Q: The target is peptide methionine sulfoxide reductase from Actinomycetes, or possibly one domain of it: MDQEATEAARLFARVPLGHSTVRYAGRTWSLTRSEQVGGRSQKVWAEERGGTAVVSANLYSPGDGADRFRPCEMPAAVVLDFLAGWEPT

The starting binder is a 118-residue nanobody: ELQLVESGGGLVQAGGSLTVSCAASGFPFSVYDMGWSRQAPGKERELVAYIYNFHDALYEDTVKGRFTISRDNAKNTLYLQMNSLKPEDTAMYYCARHSPHMFDPDYWGQGTQVTVSG

Here is the predicted structure of the unmutated complex.
């Protein structure tokens, strides 16, 4: 079990399923967590309101139950910092 | 012009095999996740198999071990190999394009009918 995927799983679980509006780094963001296949496949998608910044990543477990974390064309730190730092409005 | 065109459906005996195909055009196929869903008479459409653009796959429990989803990015084609078919697999099978950021499909094909008798 890699340590990054374990941390990502913990942080994903904090995000409410469905759409939320949140605060991050002084800005308002939309944040969506979605699931398929009984929760074995999850996505997070966040968009900065009034800007162009996005956060996007997958968390999934193909077959054997081990989680895999795949940021969508961005550094893992960008996603993990966002997921650790957002606050409810 | 975005298109998803399914083919390969038909009538097959229980225990048989069938491959359905989906020809994609009008978008950068390799960028998108793809899926097969099915709708049986009187039932809601359900996801059967999902394939990430990086080729990992997930399956609905009732088809796991019998069905295999695959993609050929060079041919812009999605496949579903169906083995050990049962009458309960009878449905219209739909190809779907899935956003890389959200699971909801943003485009559907017209479907191809698979009928399993016996």
């Amino acid at each position: 079990m890699d340590q990054e995927a374990t941390e990502a799983a913990r942080l994903f679980a904090r995000v409410p399923l469905g759409h939320s509006t949140v605060r991050y780094a002084g800005r308002t963001w939309s944040l969506t967590r979605s699931e398929q296949v009984g929760g074995r496949s999850q996505k997070v998608w966040a968009e900065e309101r009034g800007g162009t910044a996005v956060v996007s990543a997958n968390l999934y477990s193909p077959g054997d139950g081990a989680d895999r974390f795949r940021p969508c064309e961005m550094p893992a730190a960008v996603v993990l910092d966002f997921l650790a730092g957002w606050e409810p409005t | 012009e975005l298109q998803l065109v399914e083919s390969g459906g038909g009538l097959v005996q229980a225990g048989g095999s069938l491959t359905v195909s989906c020809a994609a055009s009008g978008f950068p196929f390799s960028v998108y996740d793809m899926g097969w869903s099915r709708q049986a008479p009187g039932k809601e459409r359900e996801l059967v198999a999902y394939i990430y653009n990086f080729h990992d796959a997930l399956y609905e429990d009732t088809v796991k071990g019998r069905f295999t989803i695959s993609r050929d990015n060079a041919k812009n084609t999605l496949y579903l190999q169906m083995n050990s078919l049962k009458p309960e697999d009878t449905a219209m099978y739909y190809c779907a394009r899935h956003s890389p950021h959200m699971f909801d499909p943003d485009y559907w094909g017209q479907g191809t009918q698979v009928t399993v008798s016996g």

Where on the target does it sit?

A: On a surface made mostly of strands, including target Gln36, Ser41, Lys43, Trp45, Glu47, Tyr60, Arg68 and Arg70. All structures here, and the binding outcomes drawn from them, are computed rather than measured. Numbering is sequential along each chain, not an antibody scheme. Every mutation is in the nanobody, and each mutant is built on and compared with the best design so far, the reference.

Q: Binder Phe54 rests against target Tyr60 and Arg70, Ala57 grazes target Pro62, and His101 lies on target Trp45 while hydrogen-bonding to target Ser56. Is Phe54Tyr + Ala57His + His101Tyr a stronger binder than the start?

A: No, it is predicted to be weaker, so the start remains the reference. The mutant has no reliable modelled placement, and no single mutation can be blamed.

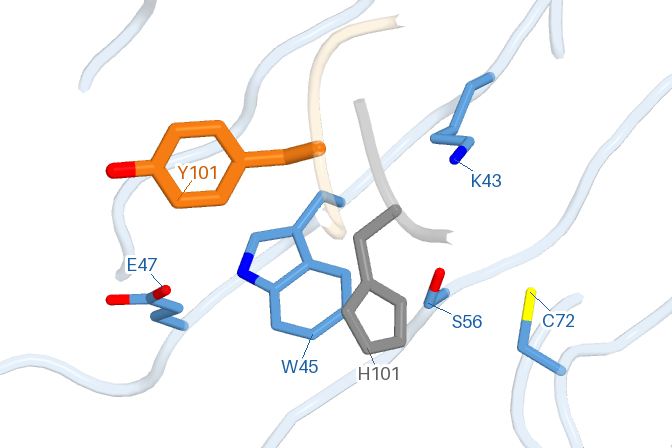
His101Tyr near target Lys43, Trp45, Glu47 and Ser56, with the old side chain gray, the new one orange and target residues blue. These views use one predicted model apiece and draw its polar contacts as dashes; the text goes by what most predictions agree on, which may be fewer bonds.

Q: Can His101Arg, replacing that same CDR3 contact with target Trp45 and Ser56, be regarded as beneficial?

A: Yes, it is predicted to be beneficial, and this mutant becomes the reference. Arginine stays on target Trp45 and trades the hydrogen bond for a salt bridge with target Glu47. That pairing probably outweighs two losses elsewhere: binder Asp33's salt bridge with target Lys43, and binder Leu58's contact with target Val37.

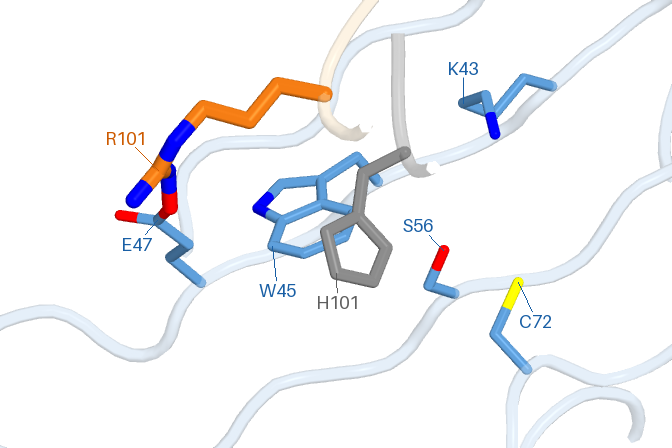
His101Arg among target Lys43, Trp45, Glu47 and Ser56.

Q: Binder Met102 only brushes target Thr32, Ser34 and Lys43. Would Met102Asn be preferred over the reference?

A: Yes, it is expected to bind better, and it is carried forward. Asparagine merely skims target Ser34 and Lys43, and binder Lys64 loses a contact with target Gly63, so the contacts don't explain the gain. A small polar side chain may suit these polar neighbours better.

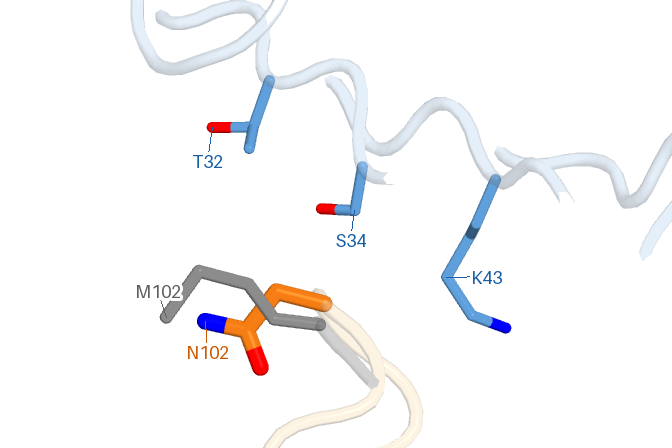
Met102Asn beside target Thr32, Ser34 and Lys43.

Q: Pro28, in CDR1, makes no consistent contact with the target. Does Pro28Thr do anything to binding at all?

A: Not really, it's predicted to be neutral. Threonine doesn't engage the target either, and the reference keeps proline.

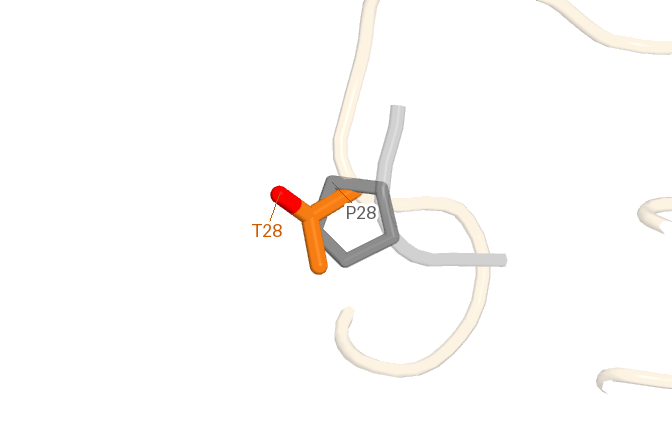
Pro28Thr, with no target residue close enough to draw.

Q: Asp56, in CDR2, leans on and hydrogen-bonds to target Tyr60, and forms a salt bridge with target Arg68. Does Asp56Thr bind more tightly than the reference?

A: No, less tightly by prediction, so aspartate stays. Threonine touches target Tyr60 and Pro62 but makes neither polar interaction, suggesting that packing alone cannot replace the carboxylate.

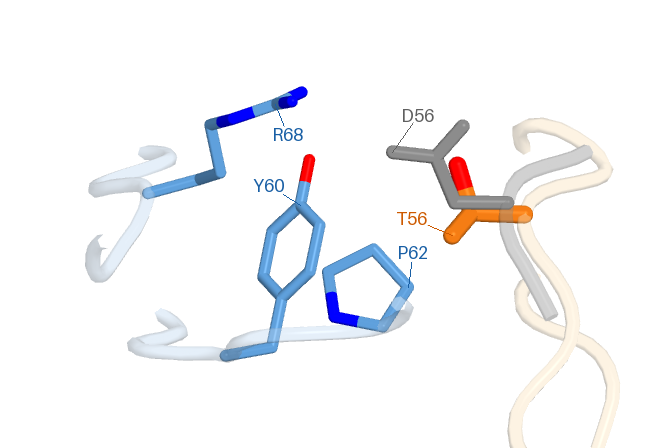
Asp56Thr with target Tyr60, Pro62 and Arg68.

Q: Binder Arg101 lies on target Trp45 and pairs with target Glu47. Is Arg101Thr a stronger binder than the reference?

A: No, it is computed to be weaker and is dropped. Threonine still touches target Trp45, but it is short and uncharged, and the missing salt bridge is the likely cost.

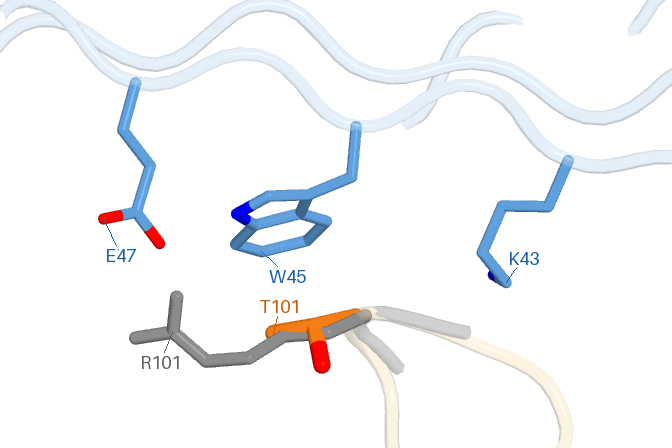
Arg101Thr near target Lys43, Trp45 and Glu47.

Q: Can Arg101Tyr, which puts a ring in place of that partner of target Trp45 and Glu47, be regarded as beneficial?

A: No, it is predicted to be detrimental, and arginine stays. Tyrosine keeps only the contact with target Trp45. Histidine, threonine, tyrosine and arginine all reach that tryptophan, so the salt bridge seems to be what sets arginine apart.

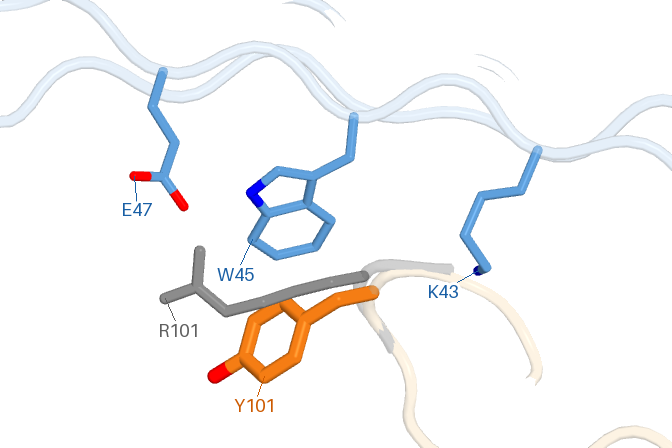
Arg101Tyr near target Lys43, Trp45 and Glu47.

Q: Binder Ala57 just grazes target Pro62. Would Ala57Tyr be preferred over the reference?

A: No, neither is predicted to bind better, so alanine remains. The much larger tyrosine makes the same glancing contact, perhaps because the side chain points away from the interface.

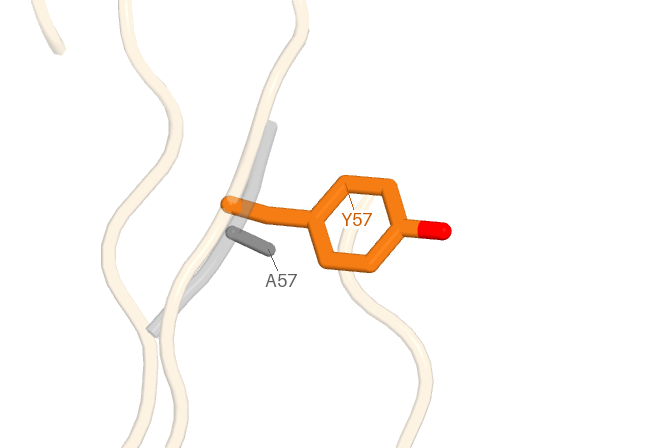
Ala57Tyr, with no target residue near enough to show.

Q: Binder Tyr50 sits against target Gln36, Leu58 against target Val37, Ser41 and Pro62, and Tyr59 makes a backbone hydrogen bond with target Arg40. Does Tyr50Ser + Leu58Ile + Tyr59Lys do anything to binding?

A: Yes, it greatly weakens predicted binding and is set aside. The serine hardly reaches target Gln36, the isoleucine keeps only target Val37, and the lysine has no lasting contact. Binder Asp33 regains its salt bridge with target Lys43 and binder Pro100 meets target Trp45, but these apparently cannot offset the combined losses along CDR2.

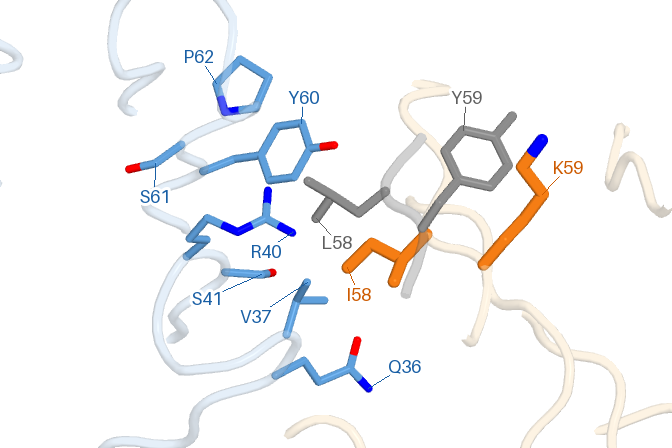
Leu58Ile + Tyr59Lys with target Val37, Arg40, Ser41 and Pro62.

Q: Binder Phe54 rests on target Tyr60 and Arg70. Does Phe54Glu bind more tightly than the reference?

A: No, it is predicted to bind far less tightly, so phenylalanine stays. Glutamate could in principle pair with target Arg70, but no dependable bound structure emerges. This patch probably needs a flat, nonpolar partner more than an opposite charge.

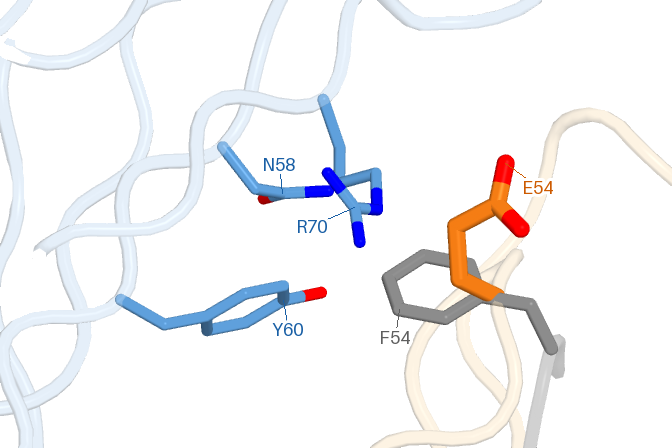
Phe54Glu beside target Asn58, Tyr60 and Arg70.

Q: Phe103, in CDR3, lies across target Ser34, Glu35, Gln36, Ser41, Gln42 and Lys43. Is Phe103Ala a stronger binder than the reference?

A: No, it is modelled as weaker and is not kept. Alanine makes just a backbone hydrogen bond with target Gln36. Binder Leu47 and Leu58 pick up target Gln36 and Tyr60 respectively, and binder Asn102 gains a backbone hydrogen bond with target Ser34, but the ring's broad coverage seems to matter more.

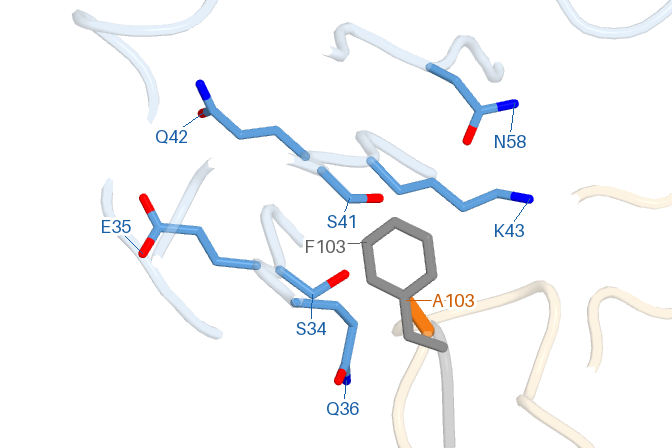
Phe103Ala over target Ser34, Gln36, Ser41 and Lys43.

Q: Binder Asp33 brushes target Lys43, and Tyr50 meets target Gln36. Binder Tyr52 hydrogen-bonds to target Ser41 and sits against target Asn58 and Tyr60. Can Asp33Thr + Tyr50Glu + Tyr52Phe be regarded as beneficial?

A: No, it is predicted to be highly detrimental, and the reference stands. The mutant cannot be placed with confidence. Losing the ring of binder Tyr50 or the hydroxyl of binder Tyr52 could contribute, but the three effects cannot be separated.

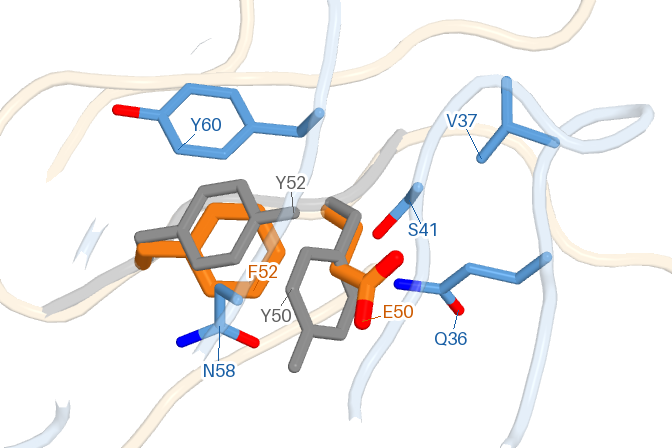
Tyr50Glu + Tyr52Phe, with the mutant laid onto the reference's pose, near target Gln36, Ser41, Asn58 and Tyr60.

Q: Would Tyr52Ser alone, changing that partner of target Ser41, Asn58 and Tyr60, be preferred over the reference?

A: No, the reference is expected to bind far better and is retained. There is no trustworthy structure to inspect, but serine is probably too short to reach target Ser41 or fill the space the ring leaves.

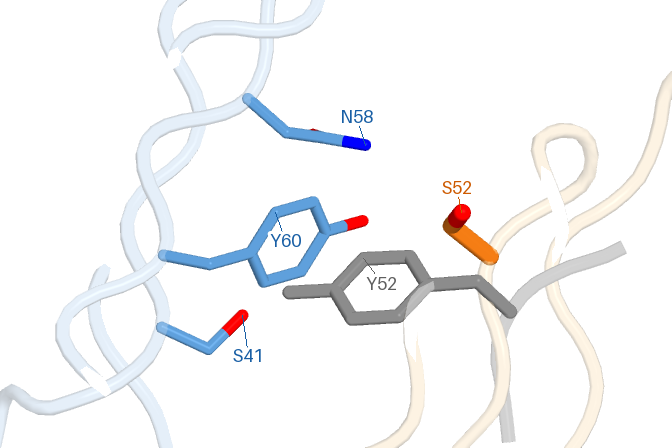
Tyr52Ser with target Ser41, Asn58 and Tyr60.

Q: His98, in CDR3, has no regular partner on the target. Does His98Tyr do anything to binding at all?

A: Yes, it strengthens predicted binding and joins the reference. Tyrosine only grazes target Gln36, too little to explain the gain. It might help support the loop's shape.

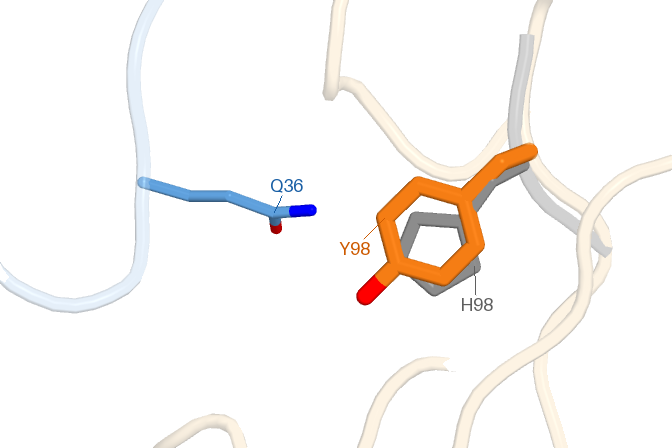
His98Tyr near target Gln36.

Q: Binder Asp56 engages target Tyr60 and Arg68, Arg101 engages target Trp45 and Glu47, and Phe103 covers the strands around target Gln36 and Ser41. Does Asp56Phe + Arg101Tyr + Phe103Leu bind more tightly than the reference?

A: No, far less tightly by prediction, and it is discarded. Its placement is uncertain, but removing two salt-bridging side chains and a broadly packed ring is a plausible cause. Arg101Tyr is already unfavorable alone, while the share of the other two is unknown.

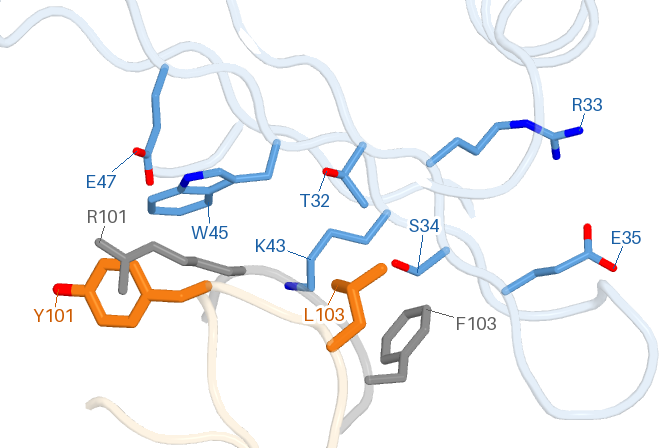
Arg101Tyr + Phe103Leu, with the mutant laid onto the reference's pose, near target Ser34, Lys43, Trp45 and Glu47.

Q: Back at binder Ala57, with its faint touch on target Pro62, is Ala57Val a stronger binder than the reference?

A: No, it is computed to be equivalent, so alanine stays. Like tyrosine, valine only skims target Pro62, which fits a tolerant position at the edge of the site.

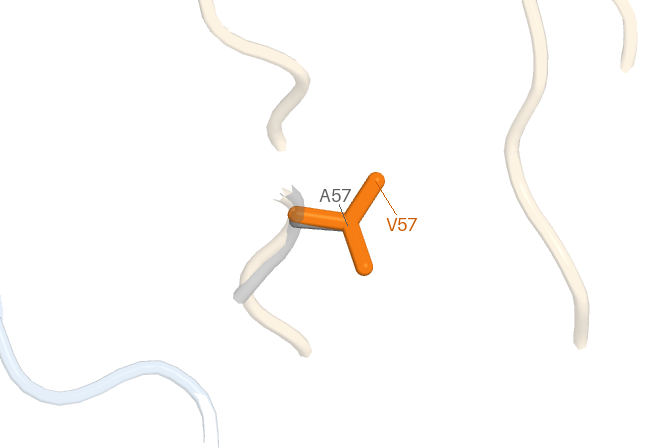
Ala57Val, with no target residue close enough to draw.

Q: Binder Val31, His55 and Asp106, one in each CDR, all lack a steady hold on the target. Can Val31Ser + His55Gly + Asp106Glu be regarded as beneficial?

A: Yes, the set is predicted to be beneficial, and all three are carried forward. None of the new residues makes a lasting target contact, so the gain is unexplained and none earns individual credit. An indirect effect on loop shape is possible.

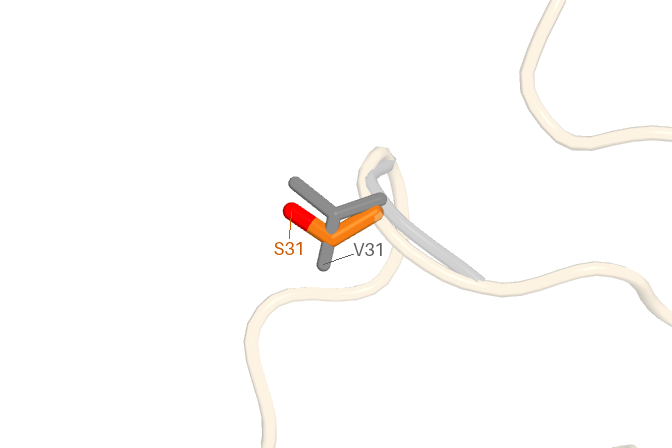
Val31Ser, with no target residue near enough to show.

Q: Binder Phe103 spans target Ser34 to Gln36 and Ser41 to Lys43. Would Phe103His be preferred over the reference?

A: No, the reference is predicted to bind far better, so phenylalanine remains. Histidine keeps much of the packing and hydrogen-bonds to target Ser41 and, through backbone, target Gln36. Binder Leu58 gains target Val37 and Tyr60, while binder Tyr98 replaces Tyr50 against target Gln36. These contacts don't account for so large a drop, though burying a more polar ring may cost more than its hydrogen bonds repay.

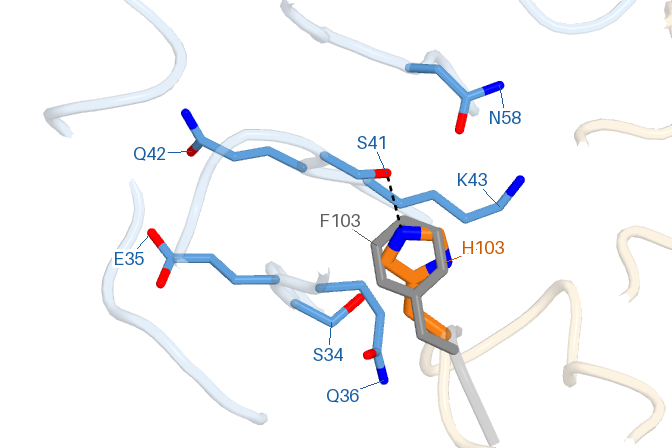
Phe103His over target Ser34, Gln36, Ser41 and Lys43.

Q: Which design is best overall?

A: The one carrying Val31Ser + His55Gly + His98Tyr + His101Arg + Met102Asn + Asp106Glu. It is predicted to bind far better than the start, with a confidently modelled interface. Its sequence is: ELQLVESGGGLVQAGGSLTVSCAASGFPFSSYDMGWSRQAPGKERELVAYIYNFGDALYEDTVKGRFTISRDNAKNTLYLQMNSLKPEDTAMYYCARYSPRNFDPEYWGQGTQVTVSG

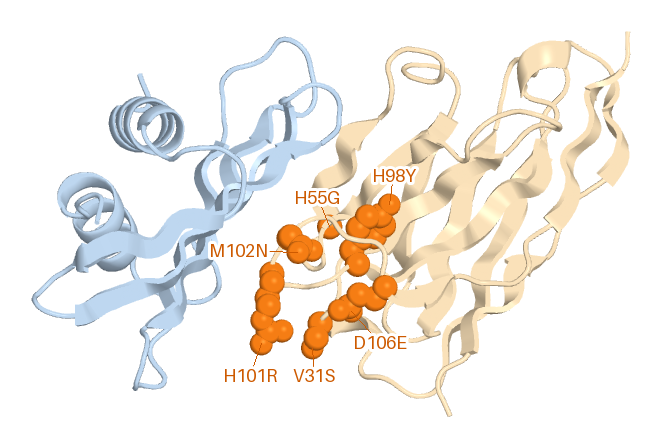
The whole final complex, with the target pale blue, the binder pale orange and side chains that differ from the start as orange spheres.

Q: What does this target want from a binder?

A: The predictions favor aromatic side chains laid against its strands, supported by matched charges. In CDR3, that means Phe103 across the strands and Arg101 on target Trp45, paired with target Glu47. In CDR2, it means Tyr52 and Phe54 around target Tyr60, with Asp56 paired to target Arg68. Binder Tyr50, Leu58 and Tyr59 extend the interface, though they change only in combinations, and framework Asp61 pairs with target Arg40.

The predictions disfavor shrinking the rings at binder positions 52 and 103, putting glutamate at 54 or histidine at 103, and removing the charge at 56 or 101. They tolerate the substitutions at binder positions 28 and 57, and they suggest that residues with little direct contact are worth varying while the aromatic and charged contacts stay in place.